# Mutating a nanobody against adenosylmethionine-8-amino-7-oxononanoate aminotransferase

Target sequence: MGKSCVVSQIDETDRRLIAAIQKAGRATNAELGAMAGVSPSSCHRRIARLEAIGVIQGYAGVIDRRAVGLAATVFVEITLSTQADDVLDAFEREVARIPEVLECHLMAGTADFLLKVVAADTDDFARIHRANLARLPGVAQMQSSFALRSVRESLAVPL

Starting nanobody: QVQLVESGGGSVQAGGSLRLSCAASGNLSGLFLMGWFRQGPGKEREGVASIDTDNGDAYYTDSVKGRFTISQDNAKNTIYLQMNSLKPEDTAMYFCAGYFDTEDAESYRDIDKYWGRGTQVTVSS

A model of the two together, with the target as the first chain:
Amino acid sequence: MGKSCVVSQIDETDRRLIAAIQKAGRATNAELGAMAGVSPSSCHRRIARLEAIGVIQGYAGVIDRRAVGLAATVFVEITLSTQADDVLDAFEREVARIPEVLECHLMAGTADFLLKVVAADTDDFARIHRANLARLPGVAQMQSSFALRSVRESLAVPL
Amino acid sequence: QVQLVESGGGSVQAGGSLRLSCAASGNLSGLFLMGWFRQGPGKEREGVASIDTDNGDAYYTDSVKGRFTISQDNAKNTIYLQMNSLKPEDTAMYFCAGYFDTEDAESYRDIDKYWGRGTQVTVSS
């Protein structure tokens, strides 16, 4: 059967399984199956397929950053001196090496990249900024904004 | 024991075509999904295409849709990846994977999968 339905590779049962996993990451096949209305075997096979096609990217523990001493969240807007492909590639490779950078997005608009950086406090961020961020290739401007409080951070996607 | 053997890799110029094969052998009881992954220089391994070996449903990552076609020959326990309109970005080691239904698995994260050794595909501009 030659299917061309590439965007909609997941069905309603798959959507229920994904939603259940996001709520109950330690559930068994039997528990997830009951939540999604399928047998444990069907649940297991569907989840394997969802991993194989990249819908499920992995599994991780969700950690309270304050409890591990990373109380500061800083958003950094970066403007590069040029948008030449080789400069973009070099910047992207180097930013990926910085463990304190949790997110890095290529932006449409005035800033080229938006980073989400975690640090213990403002002194720690200053160290990260000097040692790593200021050394990124092609940086012309950086603007840092400290988050005063996290109001909502969700790992779950709406389904 | 399960063995997956890839073949068909090689070098080709951009715009060209290659066809990869992956033959599965050994104890294939429980096999329900086979697929292709690739790993480019300095990159993590990523999925390319997969096929449900029971019903033939095929799945593709966005970057290869319309260019690559996965198919199977159940009589030979073999899957194929027809790669057309190849680009330099498709250069990678291509790995075959097989997924097996484990009737005793309690956790949904316990998925039995096996990998081939890989076959190199190089696309020059």
């Amino acid at each position: 059967m030659g299917k061309s339905c590439v965007v909609s590779q997941i069905d309603e049962t798959d959507r229920r399984l994904i939603a259940a996993i996001q709520k109950a990451g330690r559930a068994t096949n039997a528990e997830l199956g009951a939540m999604a209305g399928v047998s444990p075997s069907s649940c297991h096979r569907r989840i394997a397929r969802l991993e194989a096609i990249g819908v499920i990217q992995g599994y991780a523990g969700v950690i309270d950053r304050r409890a591990v001493g990373l109380a500061a969240t800083v958003f950094v807007e970066i403007t590069l001196s040029t948008q030449a492909d080789d400069v973009l590639d070099a910047f992207e490779r180097e930013v990926a090496r910085i463990p304190e950078v949790l997110e890095c997005h290529l932006m449409a608009g005035t800033a080229d990249f938006l980073l989400k950086v975690v640090a213990a406090d403002t002194d720690d961020f200053a160290r990260i900024h000097r040692a790593n961020l200021a050394r990124l290739p092609g940086v012309a401007q950086m603007q840092s904004s400290f988050a005063l409080r996290s109001v909502r951070e969700s790992l779950a996607v709406p389904l | 024991q399960v063995q997956l053997v890839e073949s068909g890799g090689g070098s080709v110029q951009a715009g060209g075509s290659l066809r990869l094969s992956c033959a599965a052998s050994g104890n294939l009881s429980g096999l329900f999904l086979m697929g292709w992954f690739r790993q480019g220089p300095g990159k993590e391994r990523e999925g390319v295409a997969s096929i449900d070996t029971d019903n033939g449903d095929a799945y593709y990552t966005d970057s290869v849709k319309g260019r690559f076609t996965i198919s199977q020959d159940n009589a030979k326990n073999t899957i194929y990846l027809q790669m057309n309109s190849l680009k330099p970005e498709d250069t990678a080691m291509y790995f075959c994977a097989g997924y097996f239904d484990t009737e005793d698995a309690e956790s949904y994260r316990d998925i039995d999968k096996y990998w081939g050794r890989g076959t190199q595909v190089t696309v020059s501009s």

The site centered on the target helix carrying H44, R45, A48, R49 and A52, beside a stretch from I21 to L32. Numbering is sequential along each chain, not an antibody scheme. All structures and binding changes were computed, not measured in the lab. Each trial mutated the binder's best version so far, the parent.

## Trial 1

F to L at position 32 came with Y to L at 59. These had rested against target R45 and A48, and Q9, R49 and I53, respectively. The pair was predicted to weaken binding. No reliable pose emerged, leaving the cause unclear.

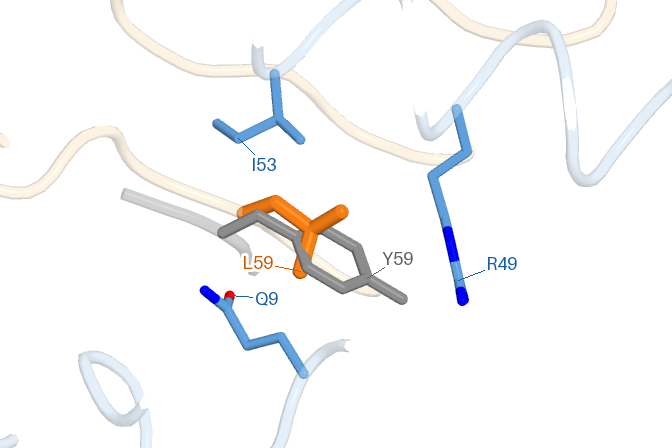
Y to L at 59 near target Q9, R49 and I53, with old side chain gray, new orange and target blue. These views use one predicted model apiece and draw its polar contacts as dashes; the description keeps to bonds found in a majority of the models.

## Trial 2

Y to G at 59 removed that same ring, while D to P at 104 replaced a residue without steady contact. This entry was a large predicted improvement and became the parent. G59 only grazed target Q9 and I53, P104 stayed unengaged, and binder V48 gained a backbone hydrogen bond with target A52. Glycine may have let the backbones approach, or proline stiffened CDR3.

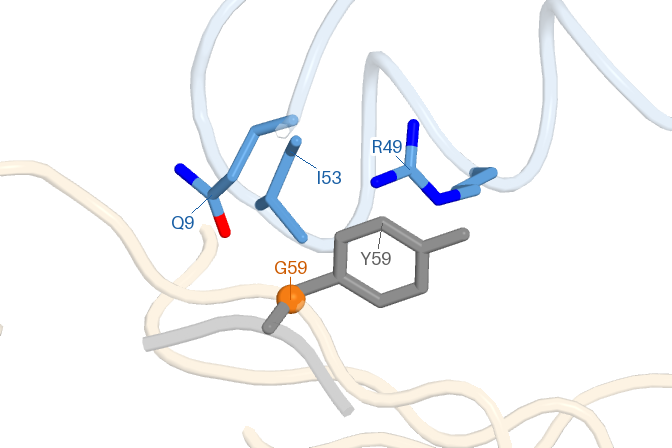
Y to G at 59 near target Q9, R49 and I53.

## Trial 3

The mutations were S to G at 50, S to D at 107 and Y to F at 108. The serines had touched target A52 and, lightly, N29; the tyrosine lay against target I21, L32, I47 and Y59, hydrogen-bonding to G25's backbone. The set seemed favorable to predicted binding and was kept. F108 retained that hydrophobic patch without the bond, and binder A49 gained a backbone bond with target A52, perhaps because glycine made room.

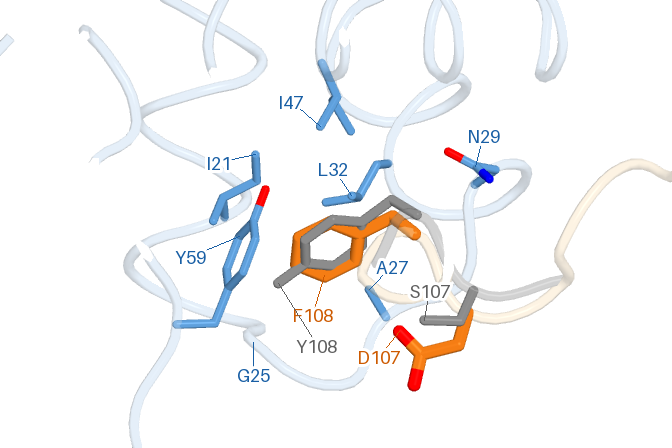
Y to F at 108 and S to D at 107 near target I21, N29, L32 and I47.

## Trial 4

F to T at 32 and L to G at 33 shrank residues covering the target helix from H44 to R49, while F to W at 108 enlarged the ring on the patch. Predicted engagement was severely impaired. No dependable pose remained; lost packing or crowding could be responsible.

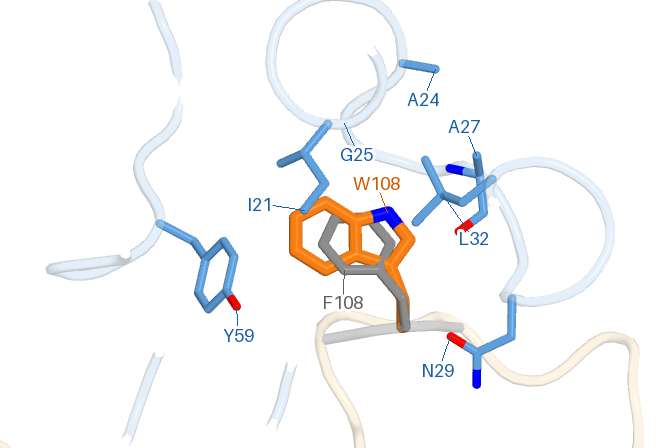
F to W at 108 near target I21, L32 and Y59.

## Trial 5

E to L at 106 altered a neighbor of target T28 and N29, and I to M at 111 a neighbor of H44, I47 and A48. The modelled interface became neither stronger nor weaker, so the parent stayed. Contacts persisted, plausibly because 106 bonded through its backbone and methionine remained hydrophobic.

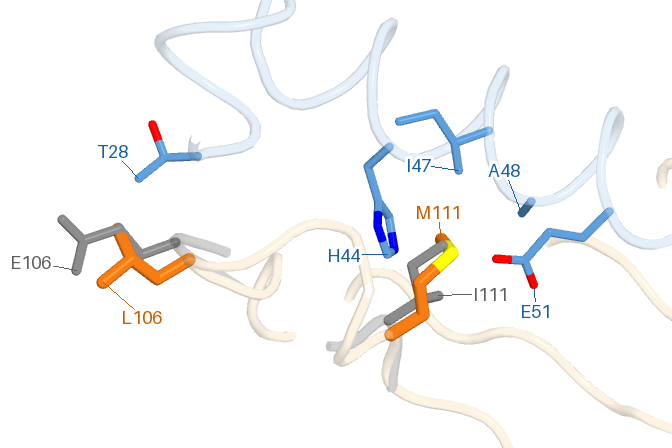
I to M at 111 and E to L at 106 near target T28, H44 and I47.

## Trial 6

This trial combined L to I at 33, Y to N at 99 and D to S at 101. Their respective target partners had been A48 and R49, A48 and E51, and R45. Binding was predicted to weaken greatly. I33 kept its contacts, but the hydrogen bond to E51 and salt bridge to R45 vanished, suggesting that asparagine lacked reach and serine lacked charge.

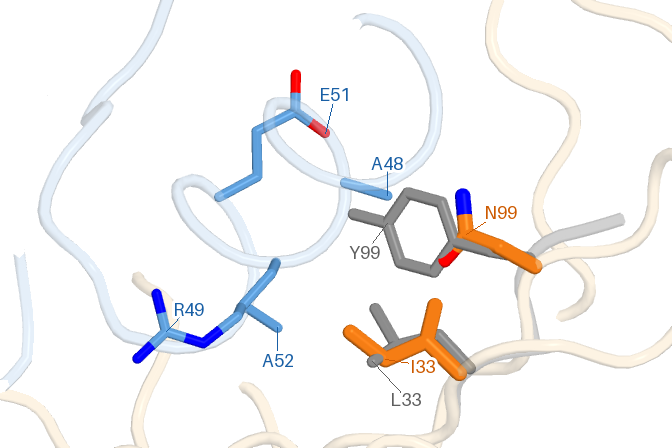
L to I at 33 and Y to N at 99 near target A48, R49 and E51.

## Trial 7

G to S at 50 and F to Y at 108 restored starting residues near target A52 and the patch; Y to F at 99 removed the hydroxyl bonded to target E51. This entry registered no real predicted change and was not kept. Y108 regained its bond to target G25, while backbone bonds from binder A49 and T61 disappeared. Gains and losses may have balanced.

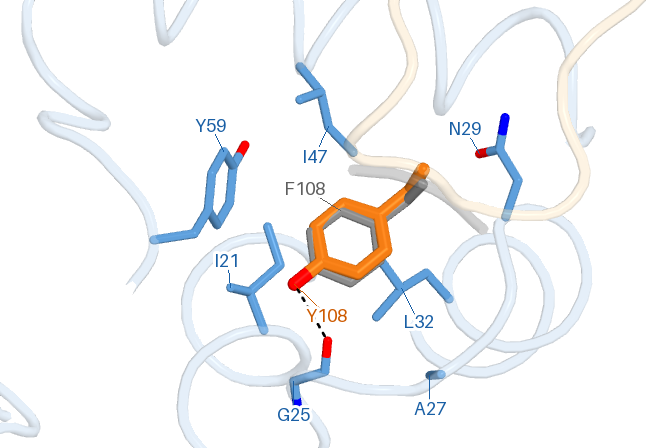
F to Y at 108 near target G25, L32 and I47.

## Trial 8

F to I at 32 and Y to F at 99 altered residues on the target helix, and E to Y at 106 one against target T28. The set appeared unfavorable to predicted binding. I32 retained only target R45, Y106 scarcely engaged, and binder D101 traded its salt bridge for a hydrogen bond to target H44. Thinner helix coverage may have contributed.

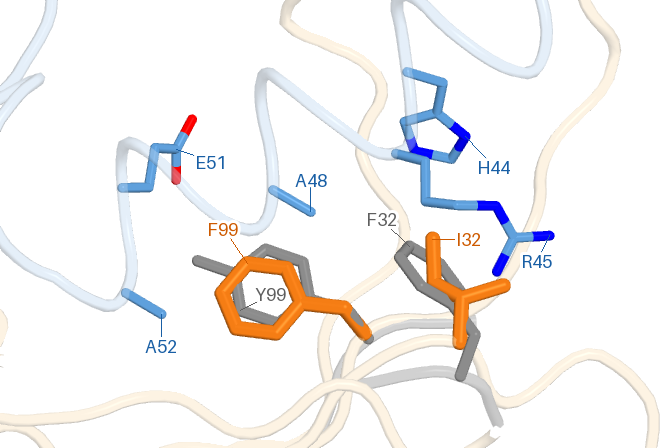
F to I at 32 and Y to F at 99 near target H44, R45 and A48.

## Trial 9

G to D at 50 and D to I at 112 replaced residues brushing target A52 and H44, respectively; F to I at 108 removed the patch's ring. Engagement was expected to be badly impaired. No credible pose formed, though burying an aspartate or losing the ring could be costly.

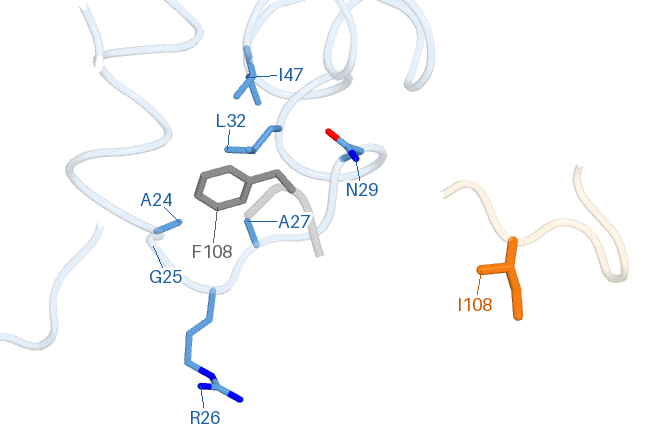
F to I at 108, overlaid on the parent's pose, near target A27, L32 and I47.

## Trial 10

F to G at 100, D to W at 101 and E to L at 106 changed the partners of target H44, R45 and T28, respectively. The modelled interface became much weaker, without a trustworthy pose. Since L106 had been tolerated in trial 5, suspicion fell on the other mutations.

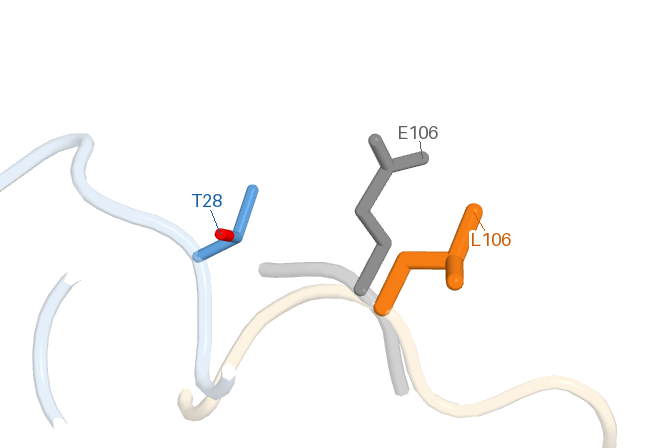
E to L at 106 near target T28.

## Trial 11

F to W at 32 and D to T at 52 altered neighbors of target R45, alongside F to V at 108 on the patch. The combination was predicted to weaken binding. W32 lost target H44, V108 missed target I21 and Y59, and binder D54 lost its salt bridge to R45. Valine was probably too small to span the patch.

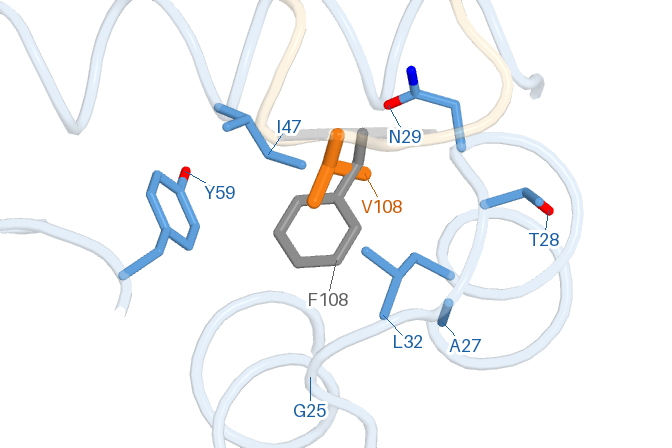
F to V at 108 near target L32, I47 and Y59.

## Trial 12

A to D at 105 and E to R at 106 replaced residues whose backbones bonded to target N29; D to N at 112 changed one skimming target H44. This entry was a predicted improvement and became the parent. D105 lost its bond, but binder E103, P104 and R106 all bonded to N29 through their backbones. The loop had apparently settled into a better fit.

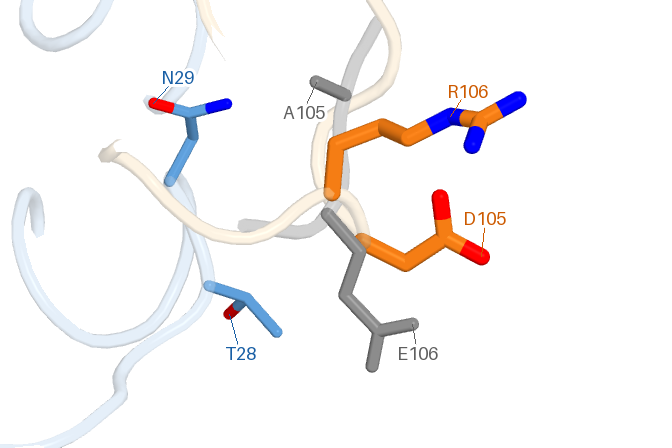
E to R at 106 and A to D at 105 near target T28 and N29.

## Trial 13

The mutations were L to V at 33, D to L at 107 and F to R at 108. The old residues had touched target A48 and R49, A27's backbone, and the patch, respectively. The set seemed highly unfavorable to predicted binding. The pose shifted, V33 and L107 made only glancing contact, and R108 disengaged, probably because charge suited the hydrophobic patch poorly.

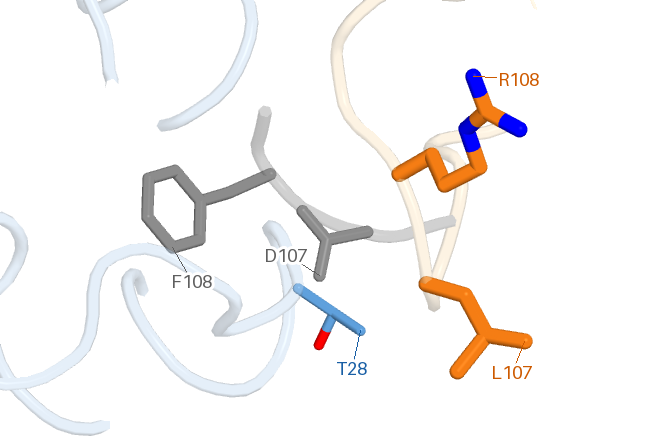
F to R at 108 and D to L at 107 near target T28, with the parent overlaid on the new pose.

## Trial 14

Y to M at 99, F to L at 100 and E to M at 103 replaced residues hydrogen-bonded to target E51, H44 and N29, respectively. Predicted engagement was sharply impaired. Only L100 kept its bond. The contacts hardly explained so large a drop; the rings may have supported the loop.

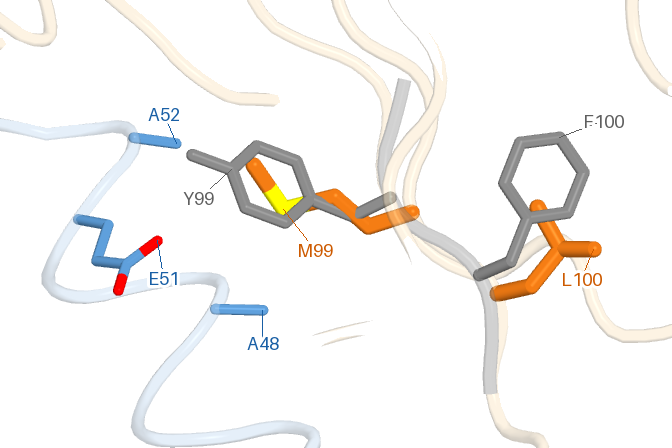
Y to M at 99 and F to L at 100 near target A48, E51 and A52.

## Trial 15

F to R at 32 and D to Y at 101 changed partners of target R45, and R to Q at 109 a partner of target G25, R26 and Y59. The modelled interface became far weaker. R32 and Y101 disengaged, and Q109 retained only target Y59. Adding positive charge and removing negative charge near R45 was a plausible cause.

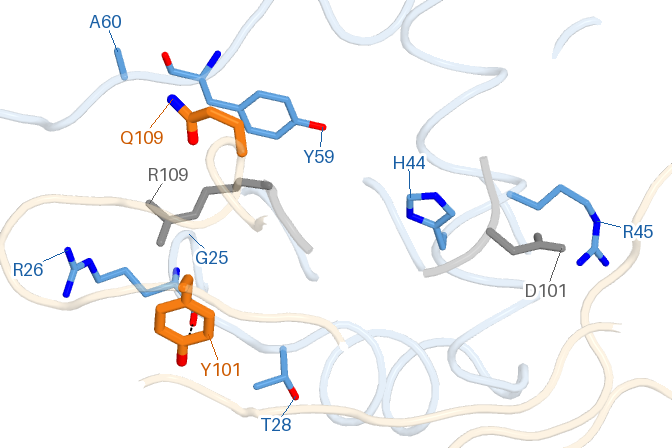
R to Q at 109 and D to Y at 101 near target G25, R26, R45 and Y59.

## What the target wants

The best design came from trial 12, carried the mutations of trials 2 and 3, and was predicted to bind far better than the start.

Final sequence: QVQLVESGGGSVQAGGSLRLSCAASGNLSGLFLMGWFRQGPGKEREGVAGIDTDNGDAGYTDSVKGRFTISQDNAKNTIYLQMNSLKPEDTAMYFCAGYFDTEPDRDFRDINKYWGRGTQVTVSS

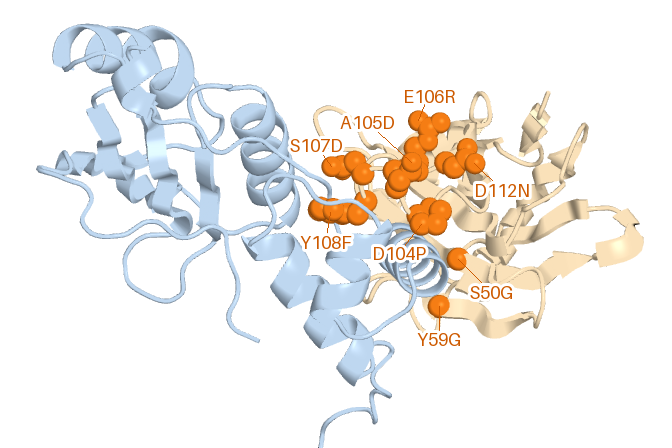
The final complex, with target pale blue, binder pale orange and mutated side chains as orange spheres.

Because mutations came in groups, individual preferences remained inferences. The predictions favored F or Y at binder 108 on the hydrophobic patch, F32 and L33 against the helix, an aromatic at 99, and acidic D54 and D101 facing target R45. They also favored backbone bonds to target A52 and N29, seen with binder G59 and P104, and later D105, R106 and N112. Binder positions 106 and 111 tolerated some variation.

The predictions argued against small, charged or oversized residues at 108, replacing F32 or L33, and removing the charge at 101.